The target is an activator of HSP90 ATPase from Cellulomonas chitinilytica, or possibly one domain of it: MVELHLVRTYPAPRQLVWDAWTDPDQLAQWWGPRGVSTPRESIELDLRPGGRIRFDMVDDATGARYPNSGTVLEVDPPARLVWSDNGFPDGTGKGTTTVTFTAVADTTTILHVHVVTDLGDTLRADAERGWGSQLDRLADLLAG

The starting design is a 63-residue minibinder: SLKESLDALAAHLPARVERRPGRTRFEFDLPSGHTRVFDVDDDEEDEEQRDTLTIILFRARGI

Modelled complex:
Amino acid sequence: MVELHLVRTYPAPRQLVWDAWTDPDQLAQWWGPRGVSTPRESIELDLRPGGRIRFDMVDDATGARYPNSGTVLEVDPPARLVWSDNGFPDGTGKGTTTVTFTAVADTTTILHVHVVTDLGDTLRADAERGWGSQLDRLADLLAG
Amino acid sequence: SLKESLDALAAHLPARVERRPGRTRFEFDLPSGHTRVFDVDDDEEDEEQRDTLTIILFRARGI
Repeated sequence: MVELHLVRTYPAPRQLVWDAWTDPDQLAQWWGPRGVSTPRESIELDLRPGGRIRFDMVDDATGARYPNSGTVLEVDPPARLVWSDNGFPDGTGKGTTTVTFTAVADTTTILHVHVVTDLGDTLRADAERGWGSQLDRLADLLAG
Repeated sequence: SLKESLDALAAHLPARVERRPGRTRFEFDLPSGHTRVFDVDDDEEDEEQRDTLTIILFRARGI
């Protein structure tokens, strides 16, 4: 079992950061590491406990399309999201992700991402690289 | 190392692995139906190939 912990400070009010995560029109603009597109029409977010998460990621270079799915575990607007994912097609590498949004002075948000997964320690740095790239795209969206 | 990460990835995806002295070729069959090839030496740390591995890790896992 492997745990990842990523922290970012965004110069944006907490509600704005929450909306970027929970509005499918916004999520489609930043979700996925650089080099990946997440088409809006593929996104299904039922943001309630037990709700379905579904999206496709597309490799920008090749056009290869990958379906992804998971289940919402917790939704506490605008402070906390928890969901599980289905891992690799063989059922390995499943994970649970917790995102918390902490407001600082109404203008700034500290975002914590905590991932618990059975991916194995060798791929930890690669998973962190992907999450970091994704969170950098969120920074770009919020700055724009 | 990139080779170690690729070996770990091969535990999760169908892969053909050809090992030669100082060099290893990985062919991954991706859920999309595409095949992705990495051909690396033992101490390879090519950033472009690592970026590709990261993209595959995120796509193939359904994160």

The site combines a target helix bearing D126, R129 and W131, strands bearing D59, Y66 and D85, and loops around P33 and F88. The binder meets it mainly with its second helix, helped by its first helix and a loop. All structures and binding outcomes here are computed, and none has been confirmed by measurement. Each variant changes the template, the best design so far, and is compared with it.

What does H34P/D51P/T54I/R61L do to the starting design? It ranks worse. No reliable pose emerges, so the explanation is tentative. Binder D51 and R61 formed salt bridges with the target's R129 and D85, which neither replacement can do, and proline may also distort the second helix.

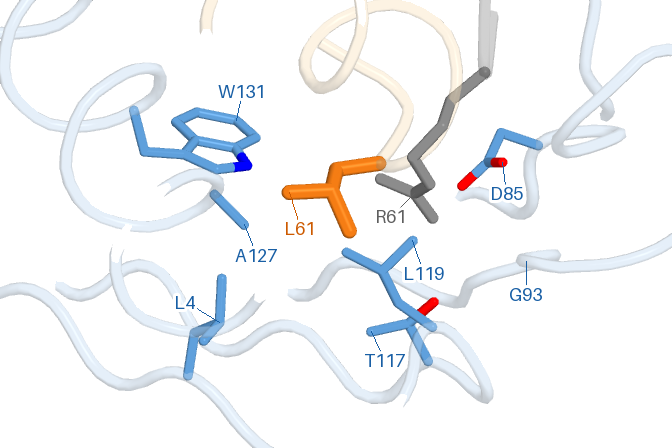
R61L near target D85, T117 and L119, with the variant laid onto the earlier pose, the old side chain gray, the new one orange and target residues blue. Dashes in these pictures mark polar contacts in a single prediction; the text goes by what most predictions agree on, which may be fewer bonds.

How does L53I/L57F fare? Predicted affinity falls. Binder residue 53 now only grazes the target's D126, while phenylalanine at 57 trades contact with D126 for target L123. The neighbouring binder F58 also loses target A127, so the larger ring may disturb the fit against the target helix.

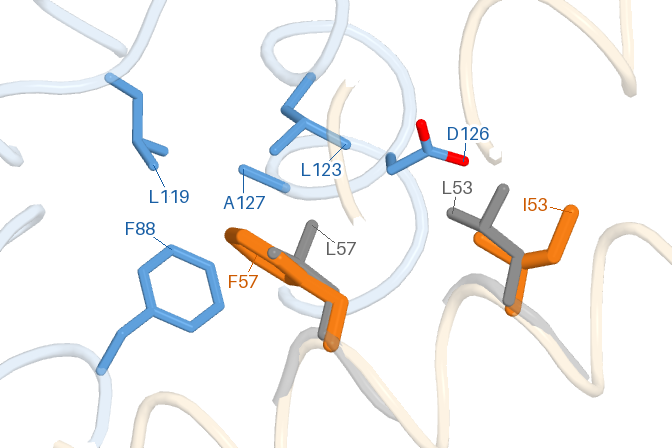
L53I/L57F beside target F88, L119, L123, D126 and A127.

What happens with F58L? The modelled interaction gets weaker. The binder's phenylalanine lay against target P33, A127, G130 and W131. Leucine's shorter, branched side chain may fit this spot poorly, but without a dependable pose the cause stays uncertain.

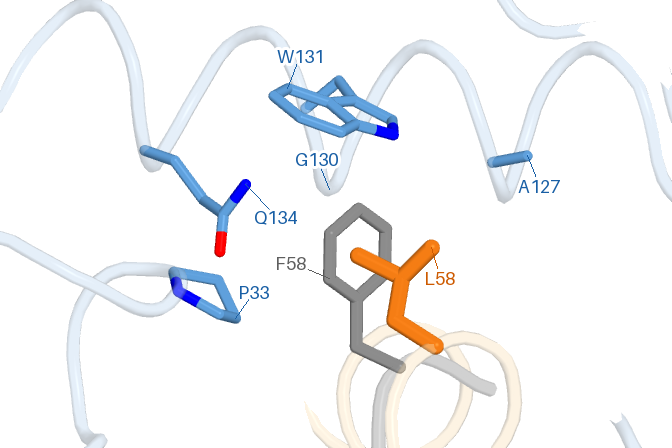
F58L with target P33, A127, G130 and W131.

What is the effect of I55K? Predicted affinity rises, and this variant becomes the template. The binder's isoleucine touched only target V36. Lysine keeps that contact, adds G35 and forms a salt bridge with the target's D59. Its hydrocarbon stem and charged tip seem suited to a nonpolar patch beside an acid. Binder F58 and I63 also gain contacts.

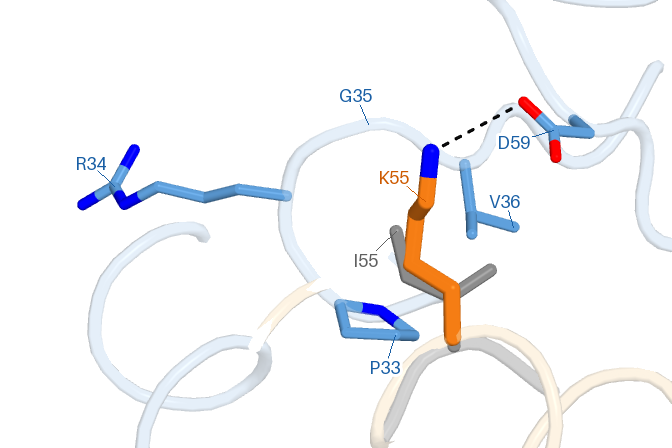
I55K beside target G35, V36 and D59.

How does R59I compare? It ranks better and is carried forward. Binder residue 59 gives up its salt bridge with target D59 but still rests against V36, D59 and Y66, and its backbone now hydrogen-bonds to target N68. With binder K55 already pairing with the acid, a compact nonpolar group may serve better here than another positive charge.

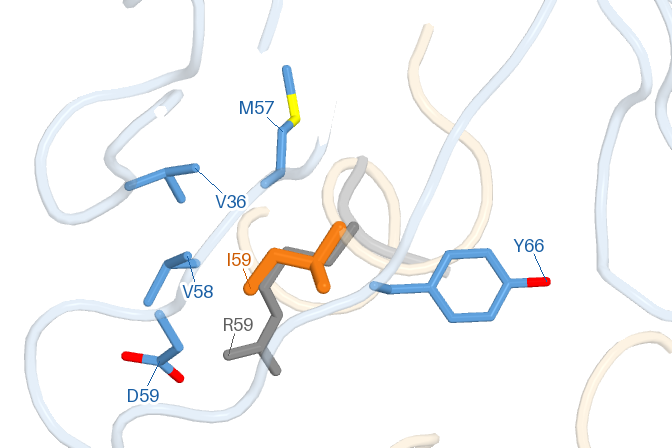
R59I with target V36, M57, D59 and Y66.

What follows from S5H/L57A/F58L/R61Y? Predicted affinity falls sharply, and the complex cannot be placed with confidence. Binder residues 57 and 58 both shrink where they met the target helix, and tyrosine at 61 cannot replace the salt bridge to target D85. Binder S5's hydrogen bond to target D126 is also at risk. The effects cannot be separated.

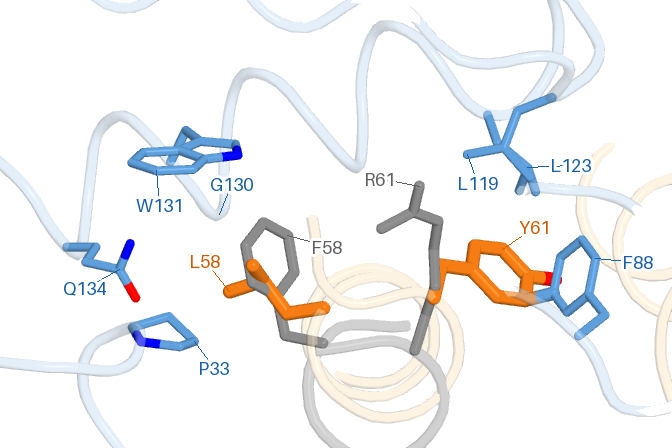
R61Y and F58L among target P33, F88, L119 and W131.

Where does R36K/D51E/L57R/I59R land? It ranks far worse, again with no trustworthy pose. The changes at binder positions 36 and 51 preserve charge, whereas the others put arginines where nonpolar side chains met the target. Burying a charge near target F88 and A127 could be costly, and I59R undoes the previous gain.

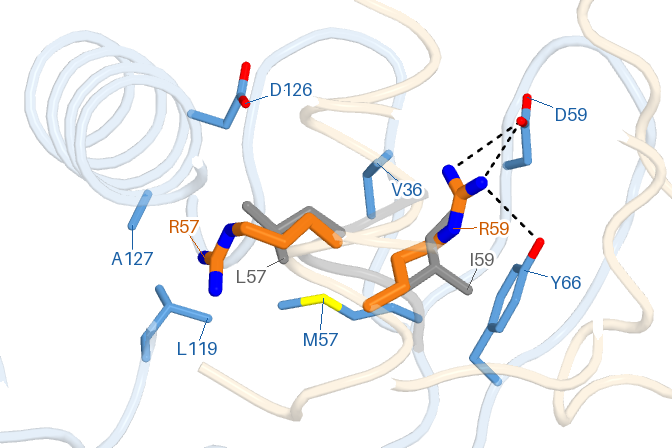
I59R and L57R with target V36, D59, Y66, D126 and A127.

What does A8R/F58T do? The modelled interaction gets much weaker. Binder R8 keeps alanine's contacts with target T122 and L123 and adds a hydrogen bond to the L119 backbone. Threonine at 58, however, retains only target P33, losing A127, G130, W131 and Q134. Its short reach is the likelier cause, though the changes come together.

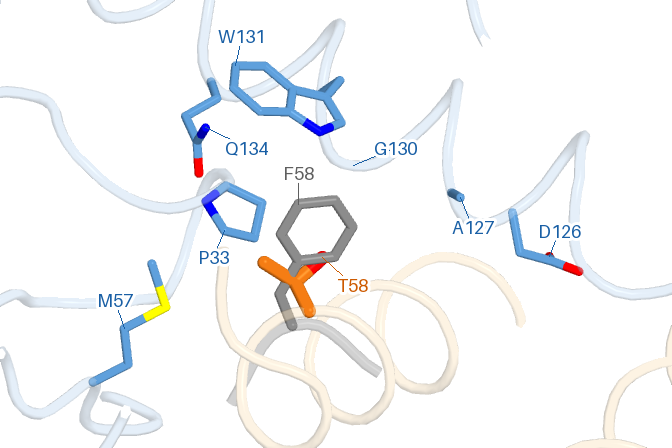
F58T facing target P33, A127, G130, W131 and Q134.

How does the template respond to S32G/T54I? Predicted affinity rises, and both changes are kept. Binder S32 only brushed the target and glycine makes no lasting contact, but nearby L30 and P31 now reach target A64 and R65. Isoleucine at 54 lies against target D126 as well as R129, plausibly covering the hydrocarbon parts of these charged residues. Either the adjusted loop or the added packing could be responsible.

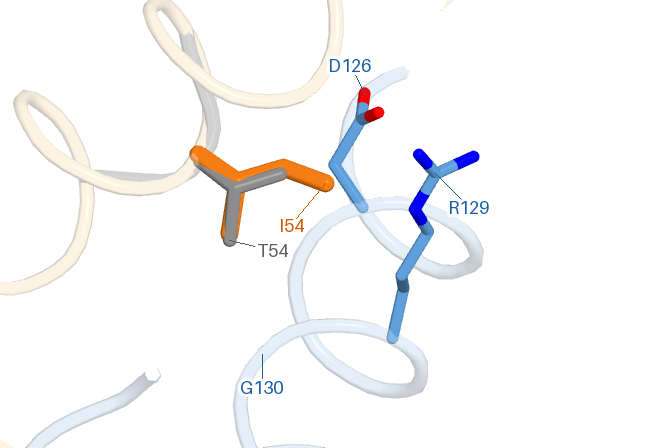
T54I beside target D126, R129 and G130.

What comes of P31I? It ranks about the same, so the template stays. Binder residue 31 still touches target Y66 and gains a backbone hydrogen bond to it, as is possible once proline's ring no longer ties up the nitrogen. It loses target R65, and binder L30 loses A64, which may cancel the gain.

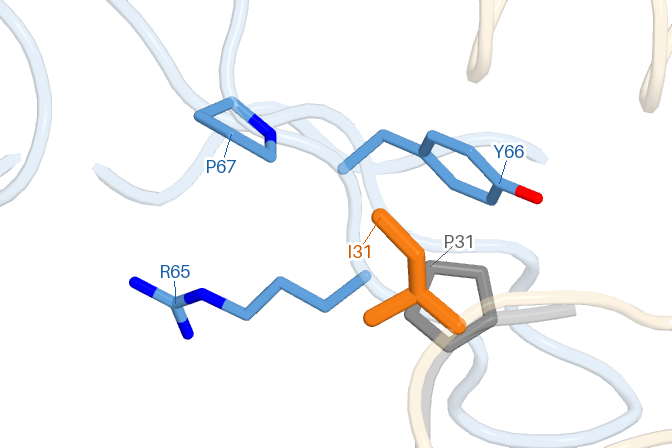
P31I next to target R65, Y66 and P67.

What about L57D/A60G? Predicted affinity drops steeply. Binder L57 sat against target F88, D126 and A127, and A60 against Y66 and F88, but their replacements hardly touch the target. Binder R61 also loses its salt bridge to target D85. Aspartate probably suits this largely nonpolar spot near an acid poorly, and glycine may loosen the helix.

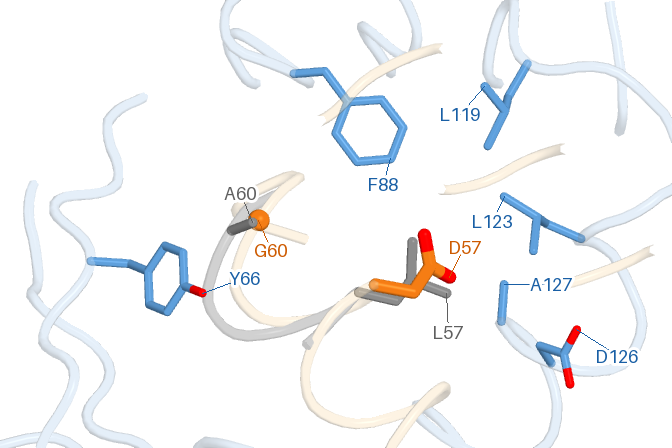
L57D/A60G with target Y66, F88, L123, D126 and A127.

How does H34P/R36Q/D51W/L57I turn out? The modelled interaction gets stronger, making this the new template. Binder residue 51 exchanges its salt bridge with target R129 for broad packing against P33, R34, R129 and S133, plus a hydrogen bond to the R34 backbone. The other positions touch less: binder I57 meets only target L123, P34 only T62, and Q36 nothing steadily. Tryptophan's wide ring is a plausible source of the gain, though it is not tested alone.

H34P and T54I, both now in the template, also belonged to the first variant, so a losing combination can contain acceptable changes.

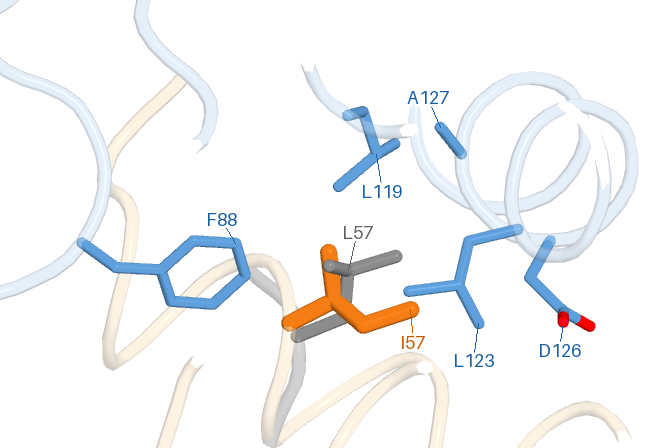
L57I among target F88, L119, L123, D126 and A127.

What results from H12Q/W51D/K55S/A60L? It ranks far worse. Binder Q12 finds new hydrogen bonds to the target backbone, and D51 restores the salt bridge to target R129. But the tryptophan's packing is gone, S55 cannot pair with target D59, and binder residues 9 and 60 lose target F88. These losses appear to outweigh the new polar contacts.

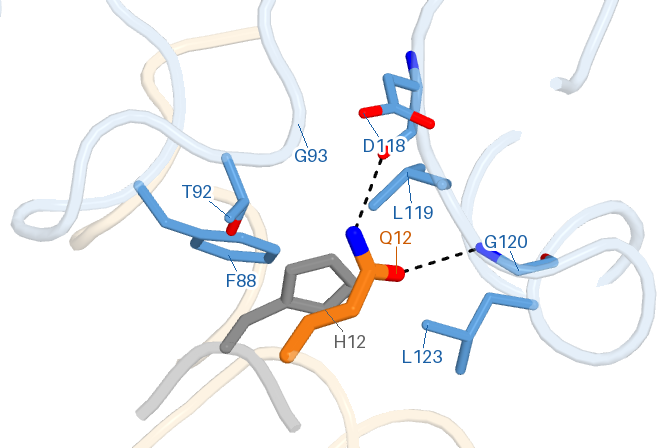
H12Q near target F88, T92, D118, L119 and G120.

What does F58Q do? Predicted affinity holds about level, and the template keeps phenylalanine. The binder's glutamine loses target A127 and W131 but retains P33 and G130 and hydrogen-bonds to Q134. That bond may offset the lost packing, so an aromatic ring is not essential in this template.

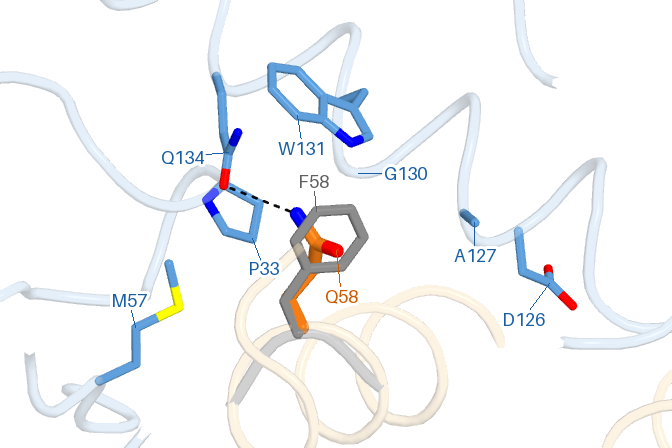
F58Q with target P33, G130, W131 and Q134.

How does P31K fare? The modelled interaction is essentially unchanged, and the change is not kept. Binder K31 preserves the backbone pairing with target R65 and the contact with Y66, adding a backbone hydrogen bond to Y66. Its charge finds no partner. As with isoleucine, the side chain seems to matter little here.

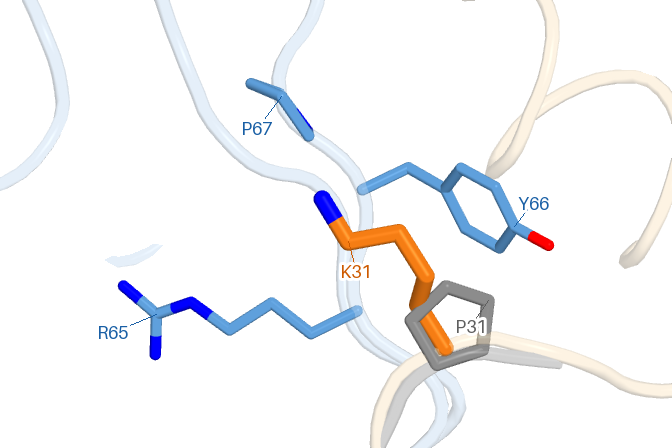
P31K alongside target R65, Y66 and P67.

What is the outcome of D29E/R50F/I54F/I63V? Predicted affinity falls a long way. Binder residue 29 had little contact to lose, and F54 keeps isoleucine's partners. However, binder residues 50 and 47 lose their salt bridges to target D126 and R129, W51 loses P33 and R129, and V63 no longer reaches W131. The weakened hold on the target helix is a likely explanation.

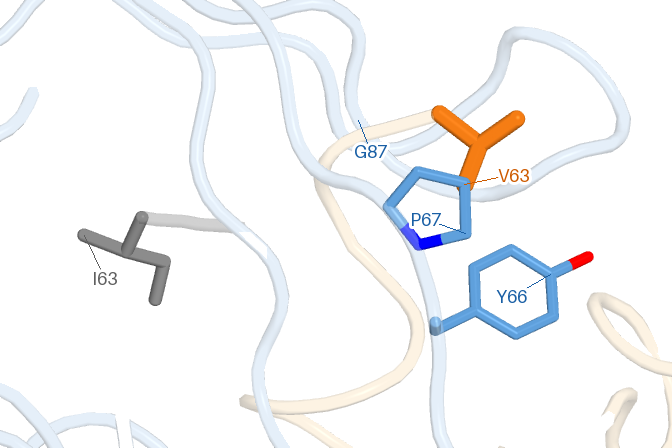
I63V near target Y66, P67 and G87, with the old binder laid onto the new pose.

What happens with K55N/I57L/F58E/I59L? The variant ranks worse. Binder L57 touches more of the target than isoleucine did, but N55 lacks the salt bridge to target D59, E58 loses target A127, W131 and Q134, and L59 loses V36 and R65. Binder W51 also loses its hydrogen bond. No single change can be blamed.

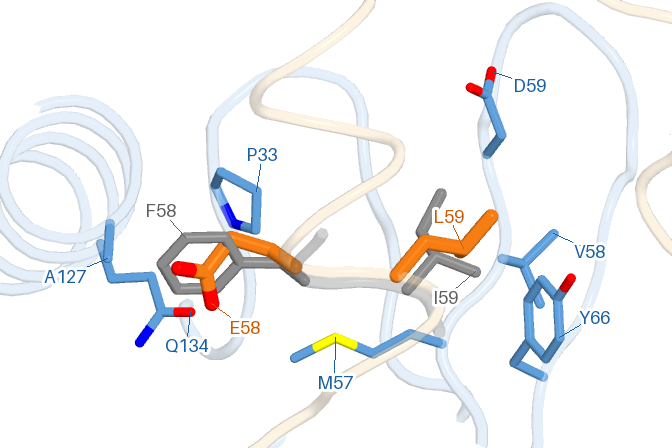
I59L and F58E with target P33, M57, D59, Y66 and Q134.

The best design overall carries S32G/H34P/R36Q/D51W/T54I/I55K/L57I/R59I. It ranks far better than the start, and its interface is predicted with confidence: SLKESLDALAAHLPARVERRPGRTRFEFDLPGGPTQVFDVDDDEEDEEQRWTLIKIIFIARGI

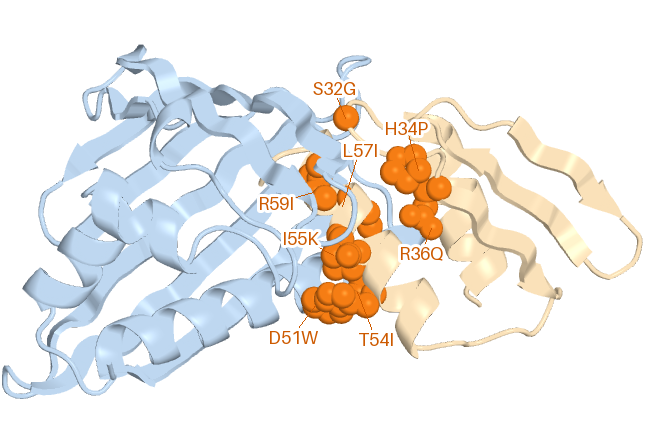
The final complex, with the target pale blue, the binder pale orange and the side chains that differ from the start as orange spheres.

The predictions favor a binder whose second helix carries the interface, combining nonpolar packing with well-placed charges. The clearest preferences, each tested alone, are lysine at 55 to pair with target D59 and isoleucine at 59 against target V36 and Y66. At 58 they favor phenylalanine beside target P33 and W131, with glutamine comparable when it bonds to Q134.

Combined changes give softer support for tryptophan at 51 across target P33 and R129, isoleucine at 54, a medium aliphatic side chain at 57 and alanine at 60 beside target F88. They also favor keeping the salt bridges from binder E47, R50 and R61 to target R129, D126 and D85, respectively, and I63's contact with target W131. Binder loop position 31 appears tolerant.

The predictions argue against leucine at 58 and, less directly, against threonine or glutamate there, a charge or a very small side chain at 57, and proline or glycine within the second helix. New hydrogen bonds do not reliably make up for lost packing and salt bridges.